Mutating a minibinder against a DUF1667 domain-containing protein

Target, a DUF1667 domain-containing protein: MRYKQQMICINCPMGCQMEVVVEDGEIKSIENYSCQRGVEYAKKEITNPKRTITSILPVVGGDLSMVSVKTNADIPKDKISACMRVMKDLSVNAPIMIGDVIVKNICDTGIDIIATKKVEKKE

Starting 74-residue binder: GEEFFLYEDDEDNPGVFVANPEKIKDEKDLKEAMKDAKENILKEVPPEKKEKVEKMFDEIEKNLLEYLRKRKRR

Co-folded model of the target and the binder:
């Protein structure tokens, strides 16, 4: 898919307006830029994909042994490996409510991992 | 392995699934958790990509189930 995107550079007070042509997720051209910093800004905004992380974590003392969790916002792709290392050894104690914060501010992203399933405490 | 694969796709996949297969103990609970995870991510997926994401989750679940079954035989 090819499209044009209007962007405003925020690297200086002038706020130069740029036109970026994107085709198949790649930048084809950048027009109306004033300096190289505007070009780098456009590249970062177009090519820095963000992803939601979903996972299943072990539950201790619950009526289910696993709980589904997700990020409450998109994580920069370059932070995913660090987040995976944090999550690989986690367990969660029952009871669990939907929306409970499992990990706050994971890997200094400002983004939380939250539960998406209720798990009752097992007798 | 202690870590399981990460489904990562640049432009076509809105999310990444992470799991440690060594922490999975029960096929029933795995299927329930995978169902919950899939349903939650599908809410964020554009309609034209939902089938692809659904198939990706089904493949992940299949691989995790196979891993769990092989581990029980060991």
């Amino acid at each position: 898919m090819r499209y044009k995107q209007q962007m405003i550079c925020i690297n200086c007070p002038m706020g130069c307006q740029m036109e970026v042509v994107v085709e198949d997720g790649e930048i084809k051209s950048i027009e109306n830029y004033s300096c190289q910093r505007g070009v780098e800004y456009a590249k970062k905004e177009i090519t820095n994909p963000k992803r939601t992380i979903t996972s299943i974590l072990p539950v201790v003392g619950g009526d289910l042994s696993m709980v589904s969790v997700k990020t409450n916002a998109d994580i920069p792709k370059d932070k995913i490996s660090a987040c995976m290392r944090v999550m690989k050894d986690l367990s969660v104690n029952a009871p669990i409510m939907i929306g409970d914060v499992i990990v706050k501010n994971i890997c200094d992203t400002g983004i939380d991992i939250i539960a998406t399933k209720k798990v009752e405490k097992k007798e | 392995g202690e870590e399981f694969f990460l489904y990562e796709d640049d432009e076509d996949n809105p999310g990444v699934f992470v799991a440690n297969p060594e922490k999975i103990k029960d096929e029933k609970d795995l299927k329930e958790a995978m169902k919950d995870a899939k349903e939650n991510i599908l809410k964020e997926v554009p309609p034209e990509k939902k089938e692809k994401v659904e198939k990706m989750f089904d493949e992940i679940e299949k691989n995790l189930l196979e891993y769990l079954r092989k581990r029980k035989r060991r």

The site centred on the target strand from Thr52 to Ile56, which paired with a binder strand through the backbones of Val16 and Phe17's neighbour Val18. Target Ile80 and Met84 flanked that pairing, while the binder's first helix lay across target Met66, Lys70, Thr116 and Lys117. All structures and binding effects here were computed, not measured.

Each mutant was made from, and compared with, the best binder so far, called the template.

1. The binder received Phe17Ser, Val18Thr and Ala33Ile, and the predicted outcome was a steep decline in binding. Strand residues Phe17 and Val18 had covered target Thr54 to Ile56 and Met84, while Ala33 in the helix met target Ile56 and Met66. The mutant could not be placed reliably, so lost hydrophobic cover and crowding were only plausible causes.

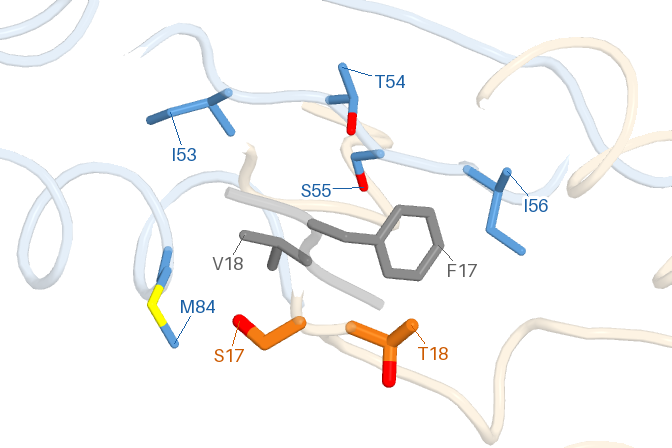
Val18Thr and Phe17Ser, laid onto the template's pose, near target Thr54, Ile56 and Met84, with old side chains gray, new ones orange and target residues blue. These views use one predicted model apiece and draw its polar contacts as dashes; the description keeps to bonds found in a majority of the models.

2. Val16Glu, Phe17Met and Ala33Phe, compared with the template, produced far looser predicted binding. No dependable binding geometry emerged. Val16 had rested against target Ile80, probably a poor neighbour for a carboxylate, but the other mutations could also have been responsible.

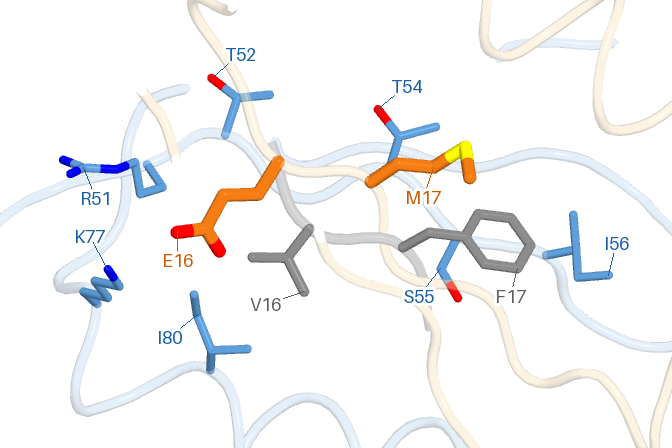
Val16Glu and Phe17Met near target Thr54, Ile56 and Ile80.

3. Asp29Gln and Ala37Gln, both in the helix, seemed highly unfavorable to modelled binding. Gln29 lost a hydrogen bond to the side chain of target Ser65. Gln37 reached target Thr54 and Ser68 and bonded to nearby backbone, but the binder shifted, breaking its Glu32 salt bridge to target Lys117. Glutamine may have needed more room than alanine left.

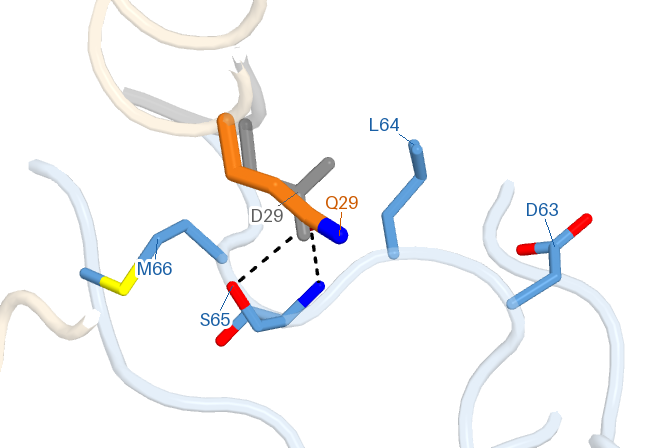
Asp29Gln near target Leu64 and Ser65.

4. Val18Phe and Lys25Pro were evaluated next, and the result was a tighter predicted binder. Phe18 kept the strand pairing and extended past target Met84 to Met87 and Lys88. In the loop, Pro25 met target Met66, where lysine had made no lasting contact. Either could have helped, and both entered the template.

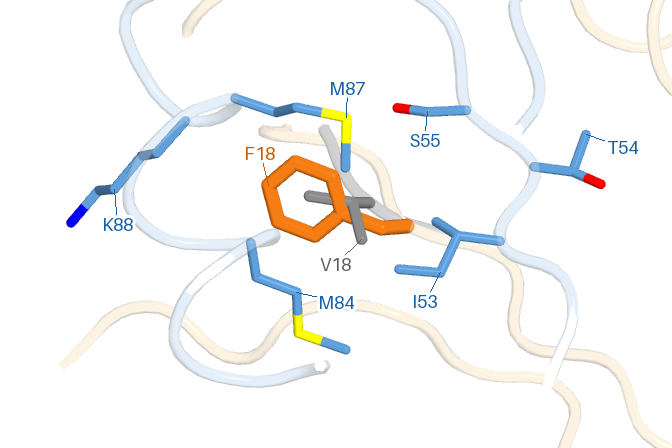
Val18Phe near target Met84, Met87 and Lys88.

5. The model suggested that Glu8Phe, Lys23Ala and Asn40His left affinity lower than before. Phe8 found no stable partner, Ala23 still touched target Pro58, and His40 in the helix reached target Lys70 as well as Thr116. The binder moved, but its contacts offered no clear culprit.

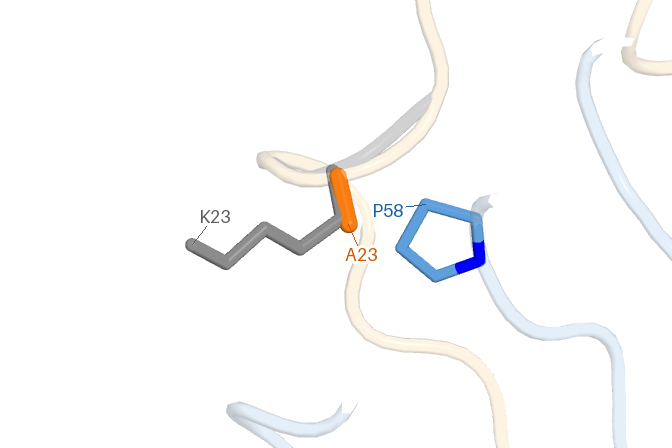
Lys23Ala near target Pro58, with the old binder laid onto the new pose.

6. Glu3Leu, Glu11Pro and Asn40His were introduced, and the computed outcome was a decline in binding. His40 again added target Lys70. In the loops, Leu3 stayed off the target and Pro11 only grazed its Arg51, leaving the decline unexplained.

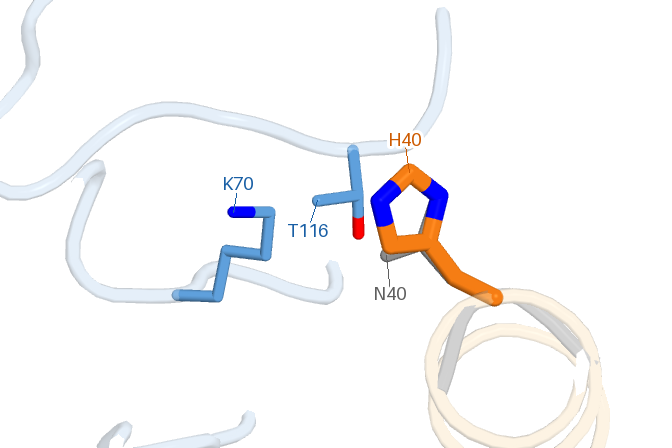
Asn40His near target Lys70 and Thr116.

7. Glu11Pro, Gly15Ile and Asn40His produced tighter predicted binding than the template. Ile15 only brushed the target, but neighbouring Val16 gained a backbone hydrogen bond to target Thr54. Isoleucine favors strands more than glycine does and may have steadied the pairing, although this mutant also differed from the previous one by retaining Glu3. All three mutations were kept.

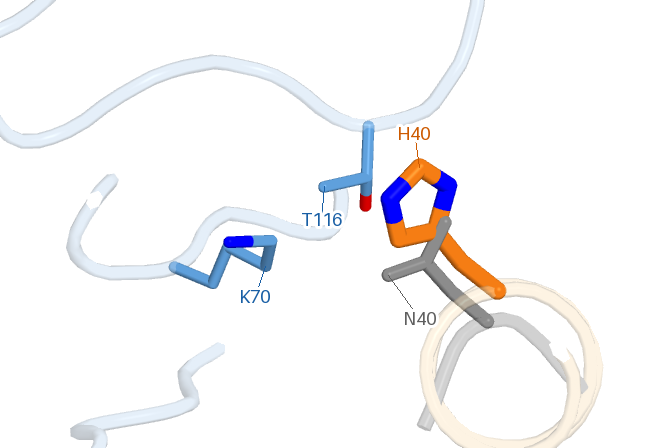
Asn40His beside target Lys70 and Thr116.

8. Ala19Leu, Asn20Leu and Asp36Asn appeared strongly unfavorable to predicted binding. Leu19 stayed against target Ile56, but Leu20 could not reproduce asparagine's hydrogen bond to the backbone of target Lys88. Neutral Asn36 gave up the helix's salt bridge to target Lys117. These polar losses were the likely cost.

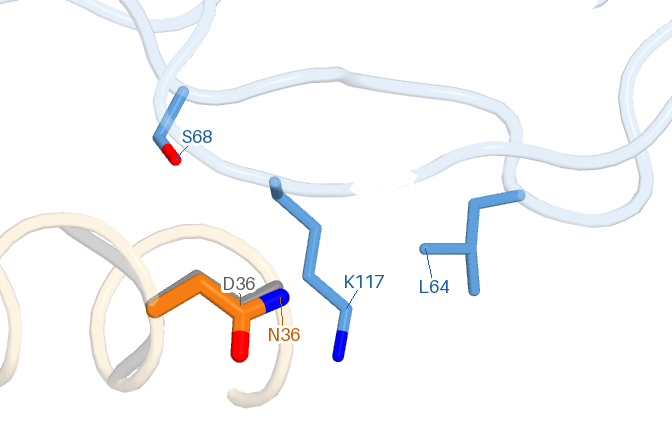
Asp36Asn near target Lys117, with the old binder laid onto the new pose.

9. Pro14Ile, Phe17Pro and Leu30Phe were tested, and the result was a looser predicted binder. Ile14 preserved the backbone bond to target Thr52, and Phe30 settled against target Ile56. Pro17, however, surrendered most of phenylalanine's contact with the target strand, which probably outweighed that gain.

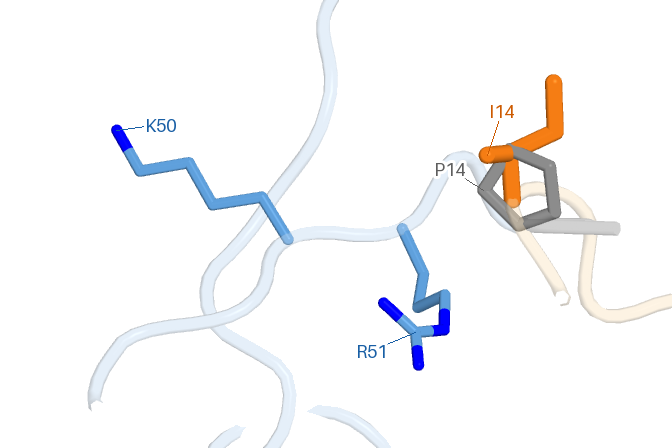
Pro14Ile near target Lys50 and Arg51.

10. The model suggested that Phe18Gln and His40Asp left affinity about where it was. Gln18 lost target Ile53 and Met87 but added a hydrogen bond to Ser55, while Asp40 formed a salt bridge with target Lys70. Polar gains may have balanced lost packing. The template stayed.

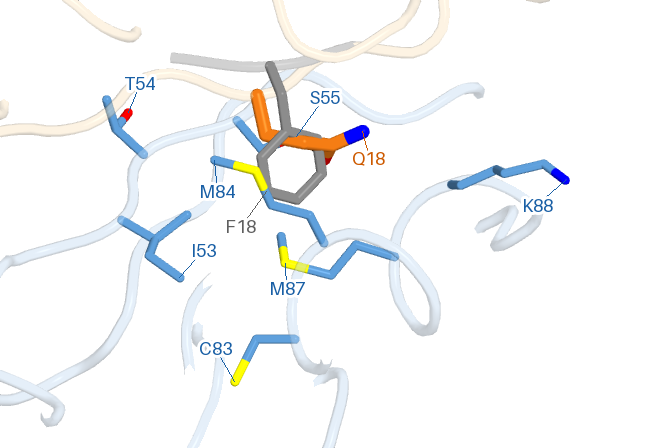
Phe18Gln near target Ser55, Met84 and Met87.

11. The binder received Ala19Phe, Ala37His and Ile41Gln, and the predicted outcome was a large decline. Phe19 still met target Ile56. In the helix, His37 put a ring against target Thr54 and Ser68, and Gln41 lost isoleucine's contact with that threonine. Crowding and lost packing could both have contributed.

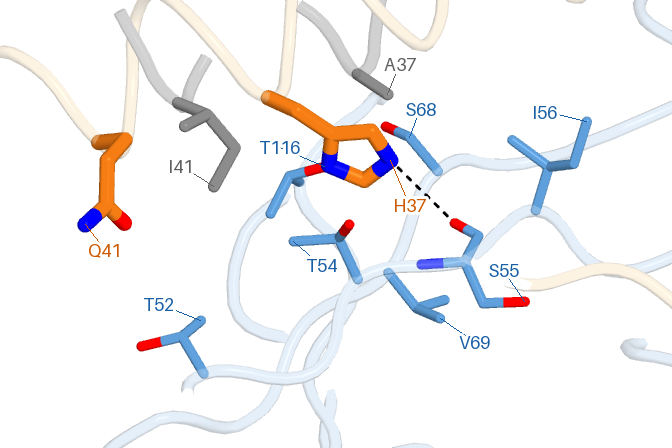
Ala37His and Ile41Gln near target Thr52, Thr54 and Ser68.

12. Phe5Lys, Tyr7Glu and His40Tyr, compared with the template, produced tighter computed binding. Loop positions 5 and 7 had no persistent target contact before or after. Tyr40 lay against target Lys70 and Thr116, as histidine had. Its larger ring may have covered them better, but no mutant isolated that effect. All three joined the template.

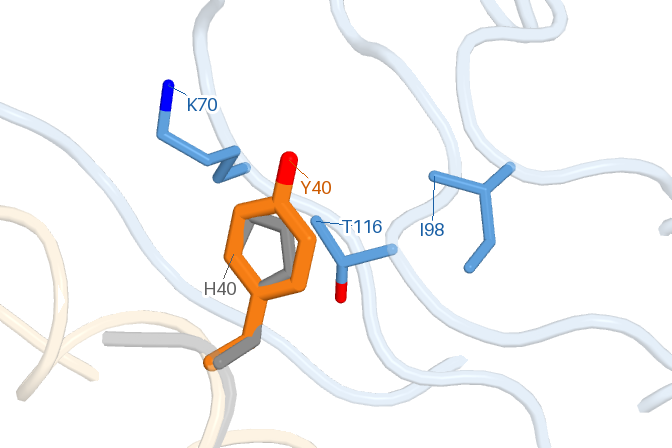
His40Tyr near target Lys70, Ile98 and Thr116.

13. Lys5Phe, Pro11Glu and Phe18Val, all reversions, seemed inconsequential for predicted binding. The loop positions remained peripheral. Val18 lost target Met87 but held Met84 and the strand pairing, suggesting that the ring was dispensable here.

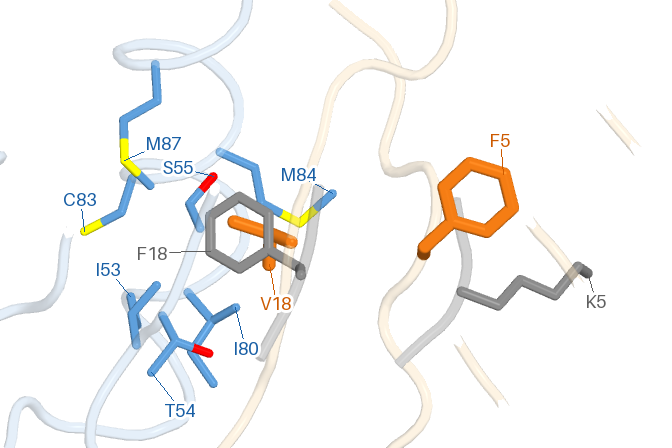
Phe18Val and Lys5Phe, shown with target Thr54, Met84 and Met87.

14. Val16Gln, Phe18Leu and Leu30Met were evaluated, and the mutant was predicted to bind about as tightly as the template. Gln16 and Leu18 both touched target Ile80 and kept their main-chain pairing, which probably explained the tolerance. Met30 lost only a marginal contact with target Ile56.

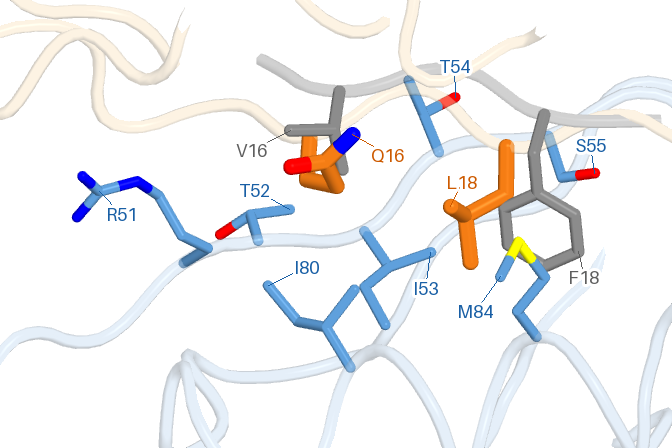
Phe18Leu and Val16Gln near target Arg51, Ile80 and Met84.

15. The model suggested that Leu6Ile, Phe17Tyr and Phe18Asp left affinity lower. Ile6 slipped out of contact, and Tyr17 lost target Ser55. Asp18 hydrogen-bonded to that serine but placed a charge against target Met84, plausibly costlier than the neutral glutamine tolerated earlier.

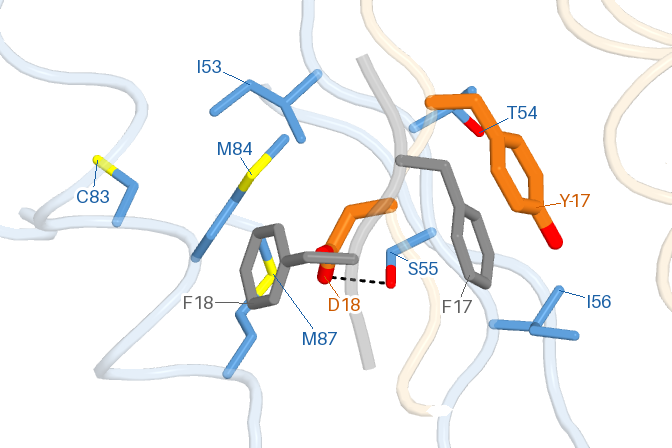
Phe18Asp and Phe17Tyr near target Ser55, Ile56 and Met84.

16. Leu6Lys and Phe18Val were introduced, and the predicted outcome was essentially no change. Leu6 had only skimmed target Ile80 and Met84, so there was probably little to lose. Val18 stayed paired and nestled against target Ile53 and Met84.

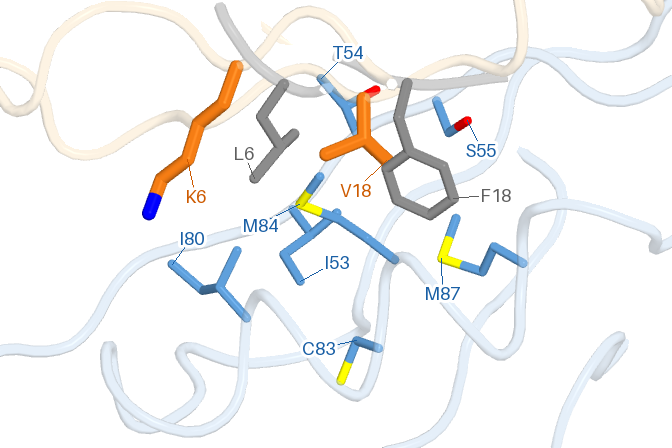
Phe18Val and Leu6Lys, shown with target Ile53, Ile80 and Met84.

17. Leu6Lys, Phe18Ile and Tyr40Asn produced modelled binding roughly equivalent to the template's. Lys6 stayed clear of the target, and Ile18 behaved like valine. Asn40 kept target Thr116 but lost Lys70, suggesting that tyrosine was not essential.

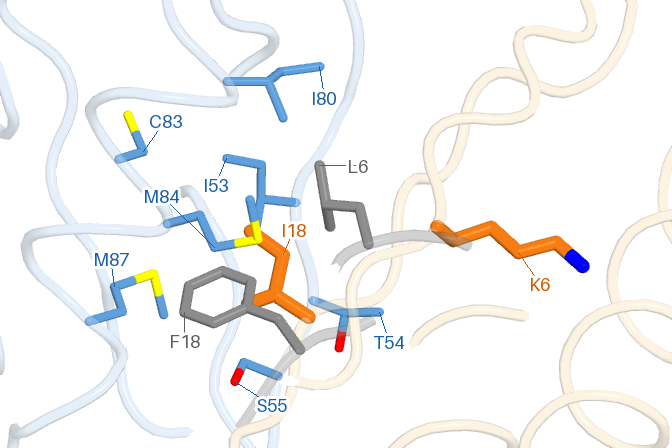
Phe18Ile and Leu6Lys, shown with target Ile53, Met84 and Met87.

18. Phe17Val, Asp36Glu and Ala37Ile appeared very unfavorable to computed binding. Glu36 preserved the salt bridge to target Lys117, so suspicion fell on the others. Val17 hardly reached target Thr54, and Ile37 added bulk against target Thr54, Ser68 and Thr116.

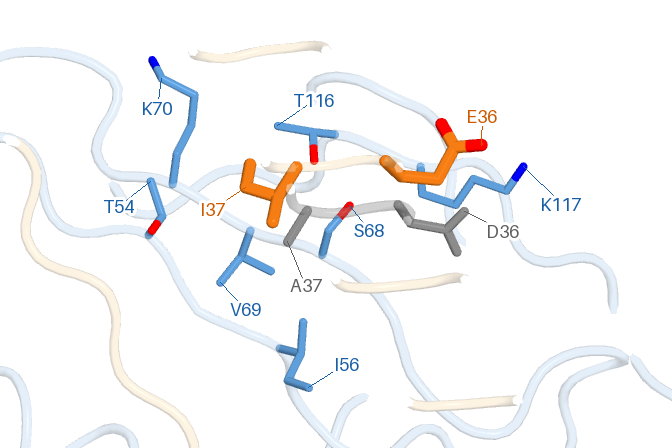
Ala37Ile and Asp36Glu near target Ser68, Thr116 and Lys117.

19. Phe4Met, Pro14His and Ala33Leu were tested, and the result was a looser predicted binder. Met4 lost target Met84, while His14 kept its backbone bond and touched target Arg51. Leu33 spread beyond target Ile56 to Met66, Val67 and Ser68, yet binder Asp29 lost its bond to target Ser65. The larger side chain may have nudged the helix.

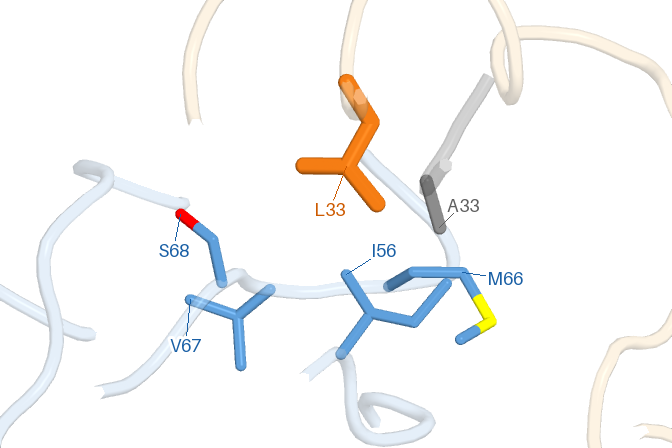
Ala33Leu near target Ile56, Met66, Val67 and Ser68.

The best design was mutant 12, predicted to bind far better than the start. It carried Phe5Lys, Tyr7Glu, Glu11Pro, Gly15Ile, Val18Phe, Lys25Pro and Asn40Tyr.

Final sequence: GEEFKLEEDDPDNPIVFFANPEKIPDEKDLKEAMKDAKEYILKEVPPEKKEKVEKMFDEIEKNLLEYLRKRKRR

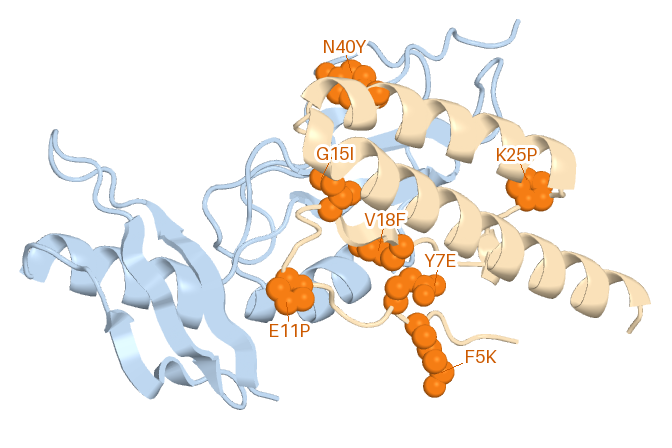
The final complex, with the target pale blue, the binder pale orange and side chains that differ from the start as orange spheres.

Overall, the predictions favored a binder strand paired through positions 16 and 18 with target Thr52 and Thr54, with Phe17 covering target Thr54 to Ile56. Every mutant that replaced Phe17 fared worse, though always alongside other mutations. Position 18 accepted phenylalanine, valine, leucine, isoleucine or glutamine, whereas aspartate looked best avoided. Ile15 in the strand and Pro25 against target Met66 both arrived with improvements.

Along the binder helix, the predictions favored alanine at 33 and 37, since every mutant with a larger residue there lost ground, even when it added contacts. They also favored an acid at 36 for target Lys117, a hydrophobic residue at 41 for target Thr54 and, in the preceding loop, a hydrogen bond donor at 20 for the backbone of target Lys88. Position 40 was more forgiving, with tyrosine against target Lys70 and Thr116 in the best design.